Client: How does a small helical protein grip a surface where aromatic and aliphatic side chains lie among lysines and arginines? It has to cover nonpolar patches while accommodating positive charge. My target is a PadR family transcriptional regulator from Actinomycetota, and my design is a 94-residue minibinder.

Target: MARSRSESLEFALLGLLSQDPLHGYELRKRLRTIFGPLRALSFSVLYPQLRRMTEVGLVEQESVPKGGRSKRTRLVYSITKKGKDRFDELTERISPAAWEDDNFEVHVAFFSPTSKRNRLRILEGRLRRLQERADILRADLDRSAVGLDKYLVEWRRHSLETAEREIAWLEEMINSERKS

Starting binder: GEEDRRLAEELIEAAERLLKRGVENLTVEEVDDAYDALEDAVINRPLSPELFRDVQDAMAAVFAALEIVGGDGLTPEQLDRNQEEIDEWLRRRQ

A model of the two together, with the target as the first chain:
């Protein structure tokens, strides 16, 4: 069904670490970029997740000398074979449409037995959510286009276009419901 | 244990002293070292749930400072947000 917030963070961590081992600051910074303005990521979620992933063997950590003038070490995280297998498993479950709200699709599936009043409530609620999302994505794309990874820019542009298409469809559906 | 509790509290206090100096007076190395020490504690030390949250709150403030001093290309709005995160954490320490 829907991917939980915990699984989404797990997936992002595995994806980042599948490319290179990373120290914590860089990991945090890349996660902030990936989750963007729509999905705030707090430290209260990140490090408990990393501990769990280390405990179950998806990720390992190594204390590495920082070099330069510092006498301290820093933690470097790397993906394990088990972590790579888990990442591959999760990629098999991803579809481009999977991250629309699953509850909306389920409600649409039962529109025929649903009252007109309730259909309008559902449609209007979805419309408001997508309008807010579109506004945020437009502002983010206007401010953050320079220096972002090309695939992430394409994904965010695609996300905005998808929201705009659904907004148009919702407006038509709402108008049609009101006329009937 | 008690050793872990004292270390975590000392790291939080050190972060507080560091950030009270003002980000314009900090080197990248100082802030980076503070972040790494807090990270090691939260990952590798058995901390109570309350202390675990306290260390993470300190980490968030230090991270905000690190982005400022590290020259990560923040917009004016992002700089203001990061500074407010630091200031809010410091206020809560009082």
């Amino acid at each position: 069904m829907a991917r939980s917030r915990s699984e989404s963070l797990e997936f992002a961590l595995l994806g980042l670490l599948s490319q290179d081992p990373l120290h914590g600051y860089e990991l945090r910074k890349r996660l902030r970029t990936i989750f963007g303005p729509l999905r705030a990521l707090s430290f209260s979620v990140l490090y408990p997740q990393l501990r769990r992933m280390t405990e179950v063997g998806l990720v390992e950590q190594e204390s590495v000398p920082k070099g330069g003038r510092s006498k301290r070490t820093r933690l470097v995280y790397s993906i394990t074979k088990k972590g790579k297998d888990r990442f591959d498993e999760l990629t098999e479950r991803i579809s481009p449409a999977a991250w629309e709200d699953d509850n909306f699709e389920v409600h649409v599936a039962f529109f025929s037995p649903t009252s007109k009043r309730n259909r309008l409530r559902i449609l209007e609620g979805r419309l408001r959510r997508l309008q807010e999302r579109a506004d945020i994505l437009r502002a983010d794309l206007d401010r953050s286009a320079v220096g972002l990874d090309k695939y992430l820019v394409e994904w965010r542009r695609h996300s905005l276009e998808t929201a705009e298409r659904e907004i148009a469809w919702l407006e038509e559906m709402i108008n049609s419901e009101r006329k009937s | 244990g008690e050793e872990d509790r004292r270390l975590a509290e000392e790291l939080i206090e050190a972060a507080e002293r560091l950030l009270k100096r003002g980000v314009e007076n900090l080197t990248v190395e100082e802030v980076d070292d503070a972040y790494d020490a807090l990270e090691d504690a939260v990952i590798n030390r058995p901390l109570s749930p309350e202390l675990f949250r306290d260390v993470q709150d300190a980490m968030a403030a230090v991270f905000a400072a690190l982005e400022i001093v590290g020259g990560d290309g923040l917009t004016p709005e992002q700089l203001d947000r990061n500074q407010e995160e630091i200031d809010e954490w410091l206020r809560r320490r009082q």

Consultant: The structures and binding effects here all come from computation, not experiment. The binder's helix 2 runs past the target's Y47 and L75 toward the basic K66, R72 and R74. Helix 3 faces the target's Y25, R28 and F43. Each trial mutates the parent, meaning the best binder so far, and is compared with it.

Client: Start with V42L. The binder's V42 rests against the target's Y47 and has a backbone hydrogen bond with R51.

Consultant: Predicted binding is about the same, so the parent stays. Leucine still meets Y47, though the R51 bond is absent. The extra carbon seems to bring no net benefit.

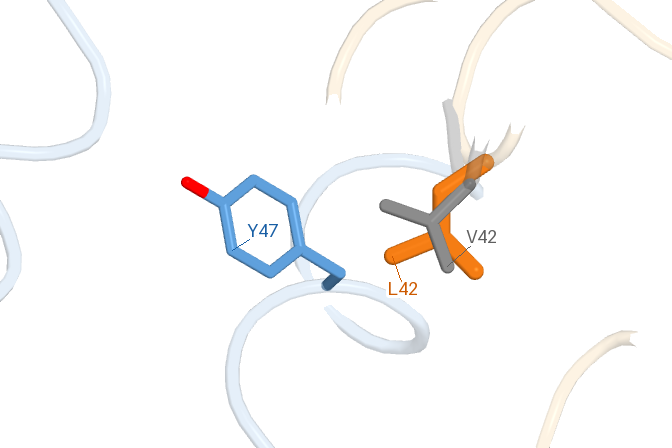
V42L beside Y47, with the old side chain in gray, the new one in orange and the target in blue. Throughout, dashed lines are the polar contacts of just the one model drawn; some don't hold up in repeat predictions, and the text doesn't count them.

Client: What about D36A? This helix 2 aspartate forms salt bridges with the target's K66 and R74.

Consultant: It is predicted to leave binding essentially unchanged and is not kept. Alanine touches R74 but loses the bridges. Their attraction may barely repay the cost of taking water away from the charges.

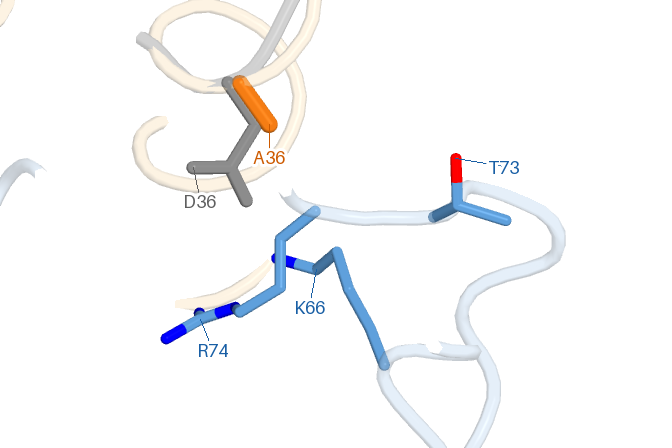
D36A with the target's K66, T73 and R74.

Client: Next come E39Y and N44D together. The binder's E39 hydrogen-bonds to the target's Y47 and Y77 and touches L75, while N44 hydrogen-bonds to the target's Q61.

Consultant: The pair is predicted to weaken binding greatly. No reliable bound arrangement emerges, so there are no new contacts to interpret. Tyrosine might crowd the site, or aspartate might suit Q61 poorly, but the trial cannot separate them.

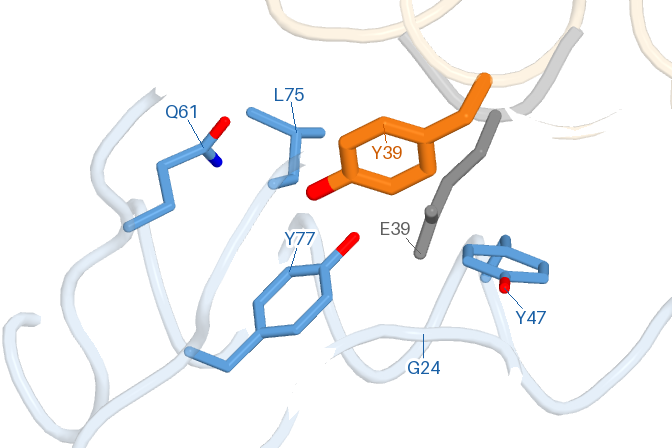
E39Y overlaid on the parent's pose, with the target's G24, Y47, Q61, L75 and Y77.

Client: And G70R, in helix 3, where glycine has no consistent contact with the target?

Consultant: This is predicted to strengthen binding greatly, and the variant becomes the parent. Arginine lies against the target's Y25, and the binder's I43 gains contact with L50 and R51. Covering the tyrosine ring with a long side chain probably outweighs any repulsion from the target's nearby R74.

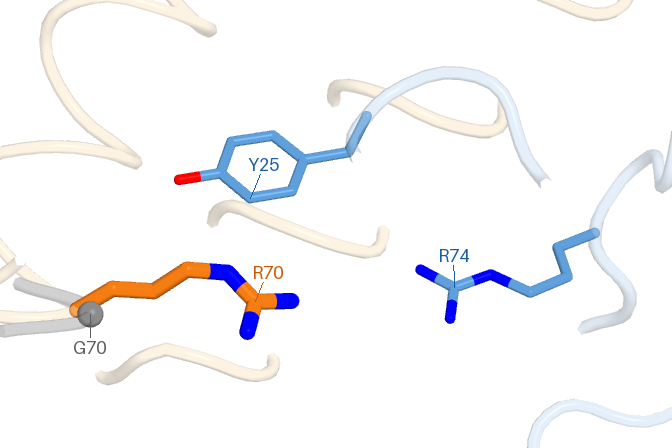
G70R with the target's Y25 and R74.

Client: What does D36P do? The parent's aspartate still pairs with the target's K66 and R74.

Consultant: It is predicted to destabilize the complex, so D36 stays. Proline touches R74 without forming salt bridges, and neighboring contacts shift, with the binder's D32 losing its bridge to R74. Since alanine is tolerated here, the likely cause is strain in helix 2: proline lacks the amide hydrogen that helical hydrogen bonding uses.

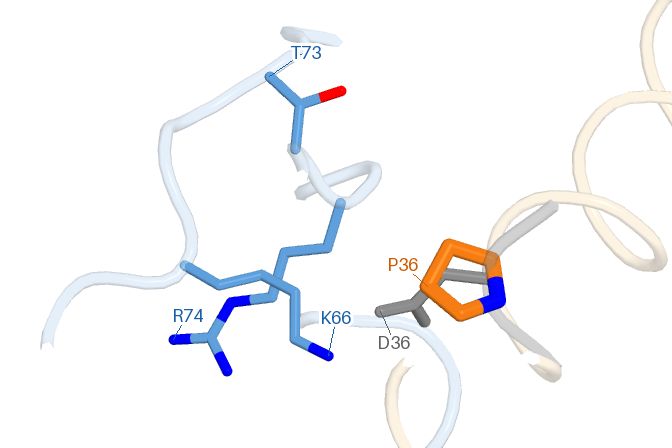
D36P with the target's K66, T73 and R74.

Client: How about D40G, where the aspartate only grazes the target's L75?

Consultant: The predicted effect is negligible, and the parent stands. Glycine is just as marginal to L75, and the binder's I43 loses its contact there. The aspartate apparently contributes little.

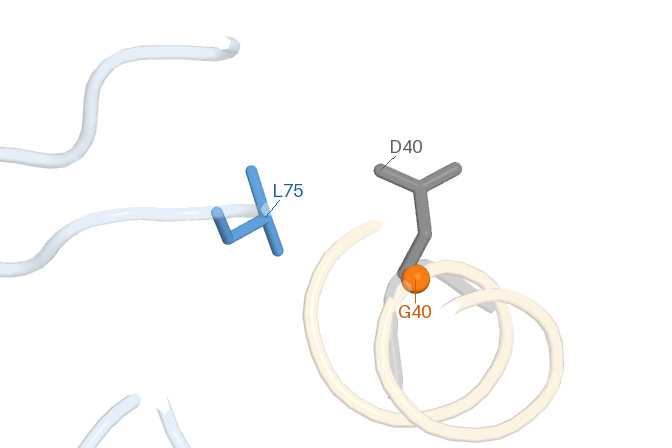
D40G near the target's L75.

Client: D32E lengthens a binder side chain that forms salt bridges with the target's K66 and R74. What follows?

Consultant: Binding is predicted to stay level, so D32 remains. Glutamate merely brushes K66, and the bridges disappear. As with D36A, this suggests that some salt bridges are individually dispensable.

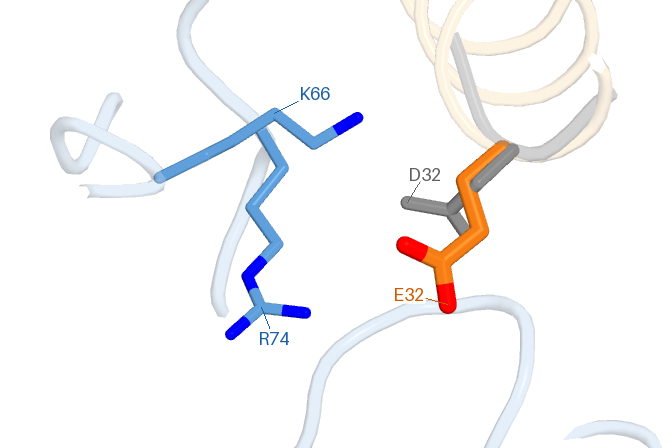
D32E with the target's K66 and R74.

Client: Now take V42L with M59N. V42 contacts the target's Y47 and R51, and M59, in helix 3, sits against the target's F43 and Y47.

Consultant: This variant is predicted to bind more tightly, and both mutations enter the parent. L42 keeps valine's contacts, while N59 exchanges the aromatic contacts for a hydrogen bond to the target's R28. The binder's Q56 also gains a bond to the backbone of S44. V42L alone makes little difference in the starting binder, so the R28 bond is a plausible contributor, but without a trial of M59N alone the credit belongs to the pair.

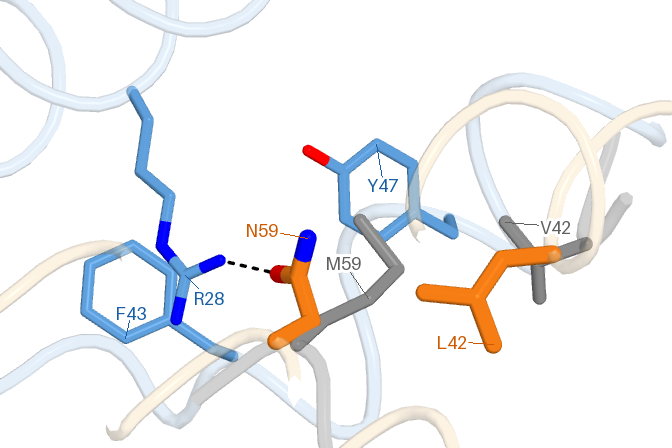
V42L and M59N with the target's R28, F43 and Y47.

Client: What about R45W, in the loop after helix 2? R45 has a backbone hydrogen bond with the target's R51.

Consultant: No real change in binding is predicted, and the mutation is set aside. Tryptophan keeps the same bond, which presumably depends little on the side chain at this position.

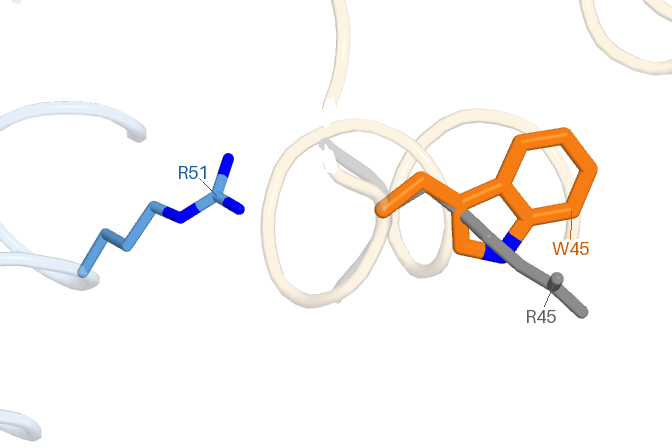
R45W beside the target's R51.

Client: And L42A? The leucine touches the target's Y47 and has the backbone bond with R51.

Consultant: The complex is predicted to be about as stable, so leucine stays. Alanine preserves both interactions, and the binder's N59 now reaches Y47, although I43 loses L75 and Y77. Bulk at position 42 appears unnecessary.

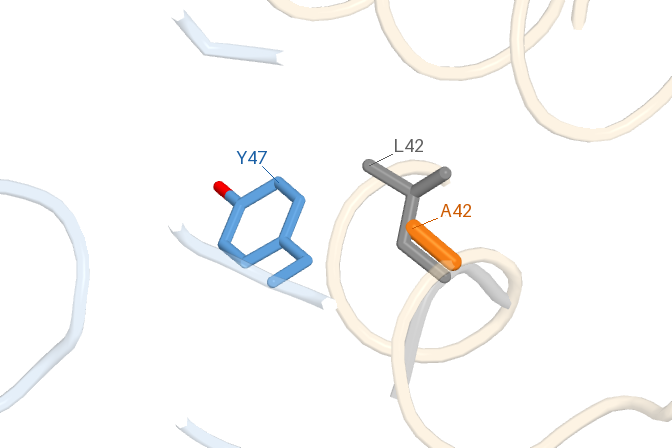
L42A beside the target's Y47.

Client: R70P replaces the arginine that lies on the target's Y25, near R74. How does it fare?

Consultant: It is predicted to weaken binding and is dropped. Proline makes no lasting contact with the target, and the binder's I43 loses L50. Neither glycine nor proline engages Y25, which supports a role for arginine's reach, though proline may also disturb the helix.

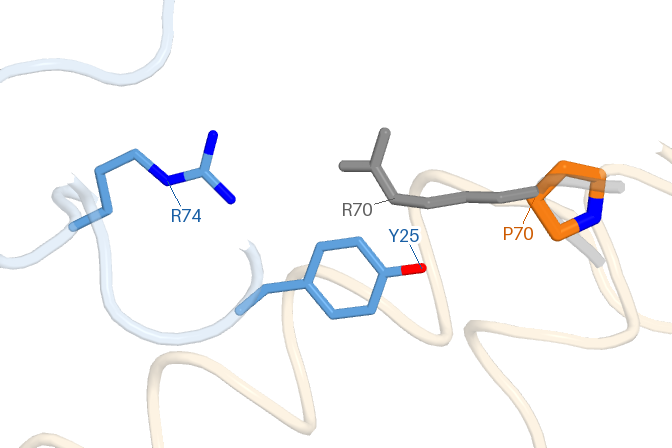
R70P with the target's Y25 and R74.

Client: Consider D33Y. The binder's D33 forms salt bridges with the target's K66 and R72 and a hydrogen bond with S70.

Consultant: The variant is predicted to bind more weakly, so D33 is retained. Tyrosine leans on R72 but makes none of those polar interactions. A small acid probably suits this basic target loop better than a neutral ring does.

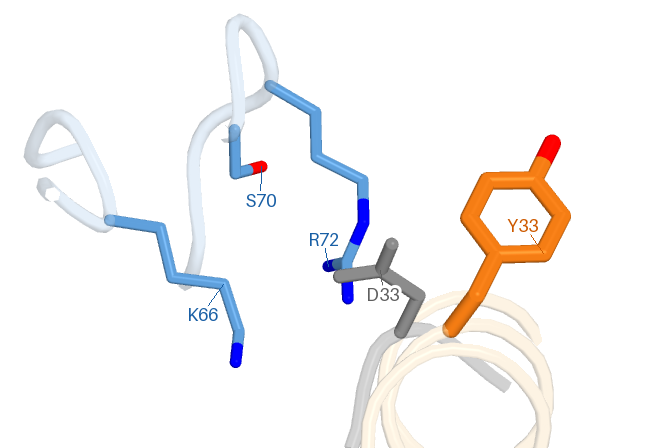
D33Y with the target's K66, S70 and R72.

Client: What happens with F63D? This helix 3 phenylalanine lies against the target's Y25 and R28.

Consultant: It is predicted to destabilize the complex severely, and F63 stays. Aspartate still touches both residues and even forms salt bridges with the target's R28 and R32. Those apparently cannot replace a broad nonpolar ring, perhaps because partly burying a carboxylate is costly.

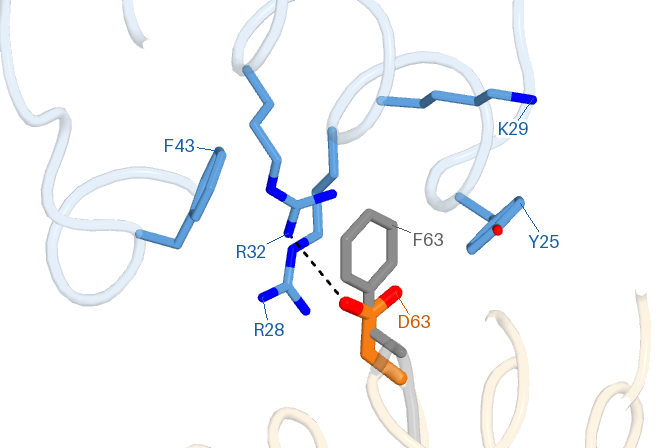
F63D with the target's Y25, R28, K29, R32 and F43.

Client: How about D33N with L42F? D33 engages the target's K66, S70 and R72, and L42 meets its Y47 and R51.

Consultant: Together they are predicted to weaken binding greatly, and neither is kept. N33 hydrogen-bonds to K66 and touches R72, but the salt bridges and the S70 bond go. F42 stays on Y47 without the R51 bond, and the binder's E39 and I43 no longer nestle against the target's Y77. Lost charge and crowding by the ring could both contribute.

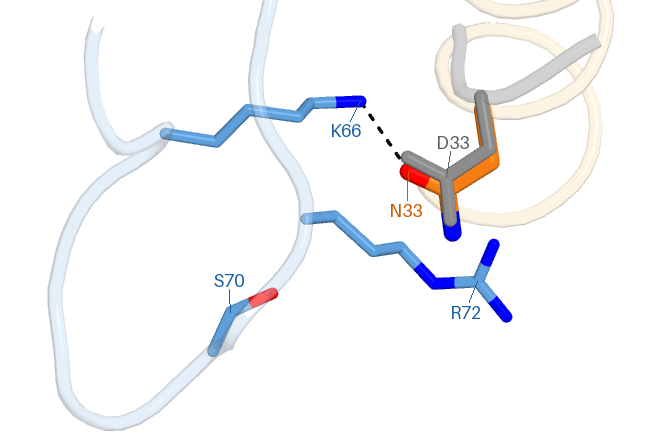
D33N with the target's K66, S70 and R72.

Client: And E29N with D33A? The binder's E29 only skims the target's R69, while D33 has the same loop partners as before.

Consultant: This combination is predicted to bind more weakly, leaving the parent in place. N29 hardly reaches the target's R72, and A33 touches it without polar bonds. The binder's D36 picks up a salt bridge to R72, seemingly too little to compensate. Losing D33 would fit the other trials at that position, but E29N may share responsibility.

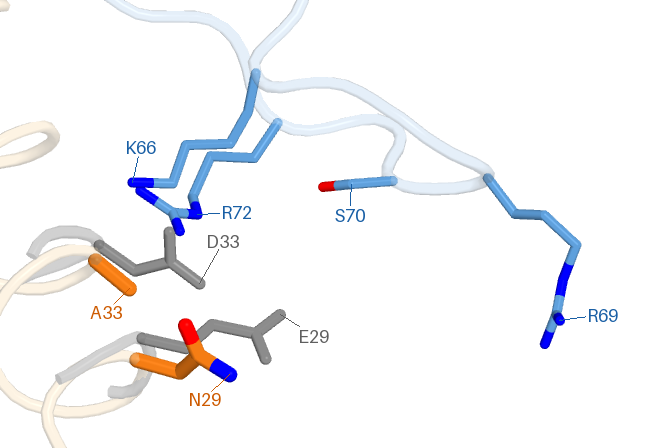
D33A and E29N with the target's K66, R69, S70 and R72.

Client: What of I43E? The binder's I43 sits among the target's Y47, L50, L75 and Y77, with a backbone hydrogen bond to R51.

Consultant: It is predicted to destabilize the complex and is not carried forward. Glutamate keeps most of those contacts and adds a hydrogen bond to the target's Q61, but loses L50. Placing a charge in this largely nonpolar patch probably costs more than the bond returns.

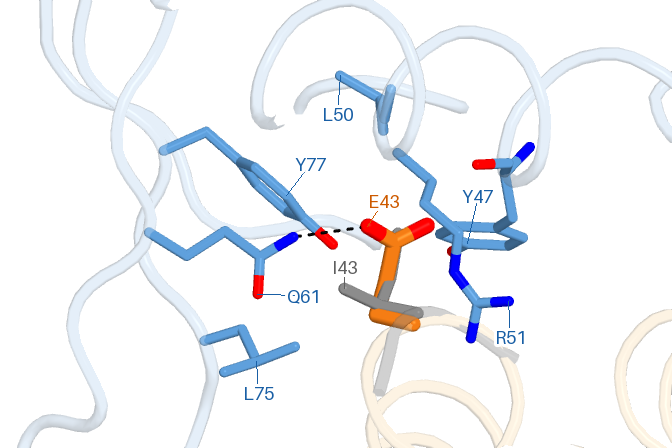
I43E with the target's Y47, L50, R51, Q61, L75 and Y77.

Client: What does A60D do, given that the alanine makes only glancing contact with the target's R28?

Consultant: Predicted binding hardly moves, so alanine remains. Aspartate does form a salt bridge with R28, but competition from water may leave it little net value.

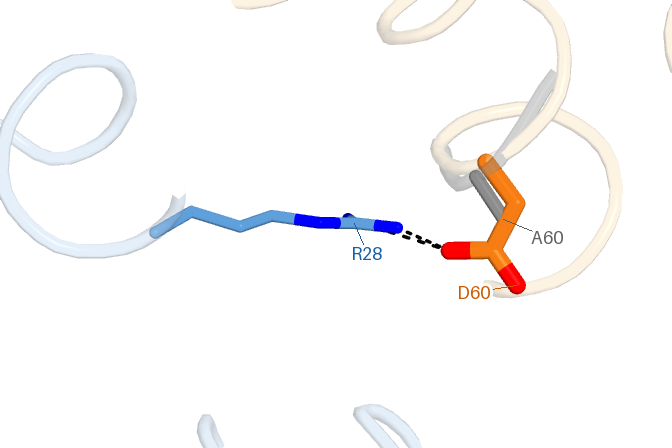
A60D beside the target's R28.

Client: And I43M, replacing that same isoleucine among the target's Y47, L50, L75 and Y77?

Consultant: It is predicted to stabilize the complex and joins the parent. Methionine keeps those neighbors and lies against R51, although this position's backbone bond to R51 is lost. The binder's E39 regains its hydrogen bond to Y47 and touches L75. A longer, flexible, uncharged side chain probably fits the patch better than branched isoleucine or charged glutamate.

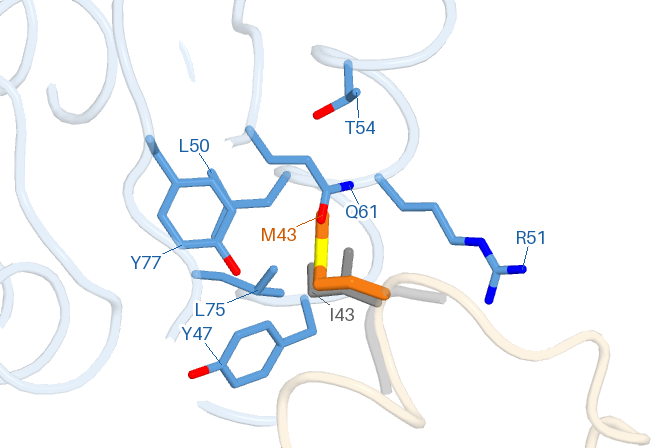
I43M with the target's Y47, L50, R51, T54, Q61, L75 and Y77.

Client: Which design is best overall?

Consultant: The one carrying V42L, I43M, M59N and G70R, which is predicted to bind far more tightly than the starting binder, with a confidently modelled interface.

Final binder: GEEDRRLAEELIEAAERLLKRGVENLTVEEVDDAYDALEDALMNRPLSPELFRDVQDANAAVFAALEIVRGDGLTPEQLDRNQEEIDEWLRRRQ

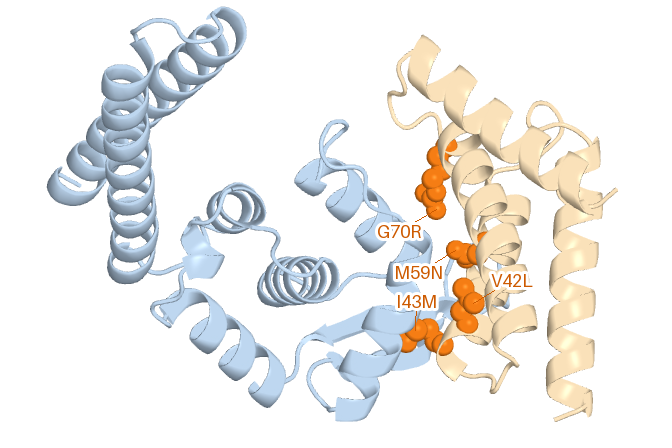
The whole final complex, with the target in pale blue, the binder in pale orange and the side chains that differ from the start as orange spheres.

Client: So what does this target want from a binder?

Consultant: The predictions favor covering the target's tyrosine-centered patches. Around its Y47, L50 and L75, they favor a nonpolar side chain at binder position 43, with methionine the best tried. Over its Y25, they favor the ring of F63 and the long reach of R70. Binder position 42 accepts alanine, valine or leucine.

Among polar residues, they favor an acid at binder position 33, facing the target's K66 and R72, and, together with L42, an asparagine at 59 that bonds to the target's R28. The binder's E39 and N44 look worth keeping, though they are only tested jointly.

They disfavor acids at binder positions 43 and 63, proline at 36 or 70, and possibly large rings at 39 and 42. Salt bridges lost at 32 or 36, or gained at 60, barely alter predicted binding, so even on this basic surface the value of a negative charge appears to depend on exactly where it sits.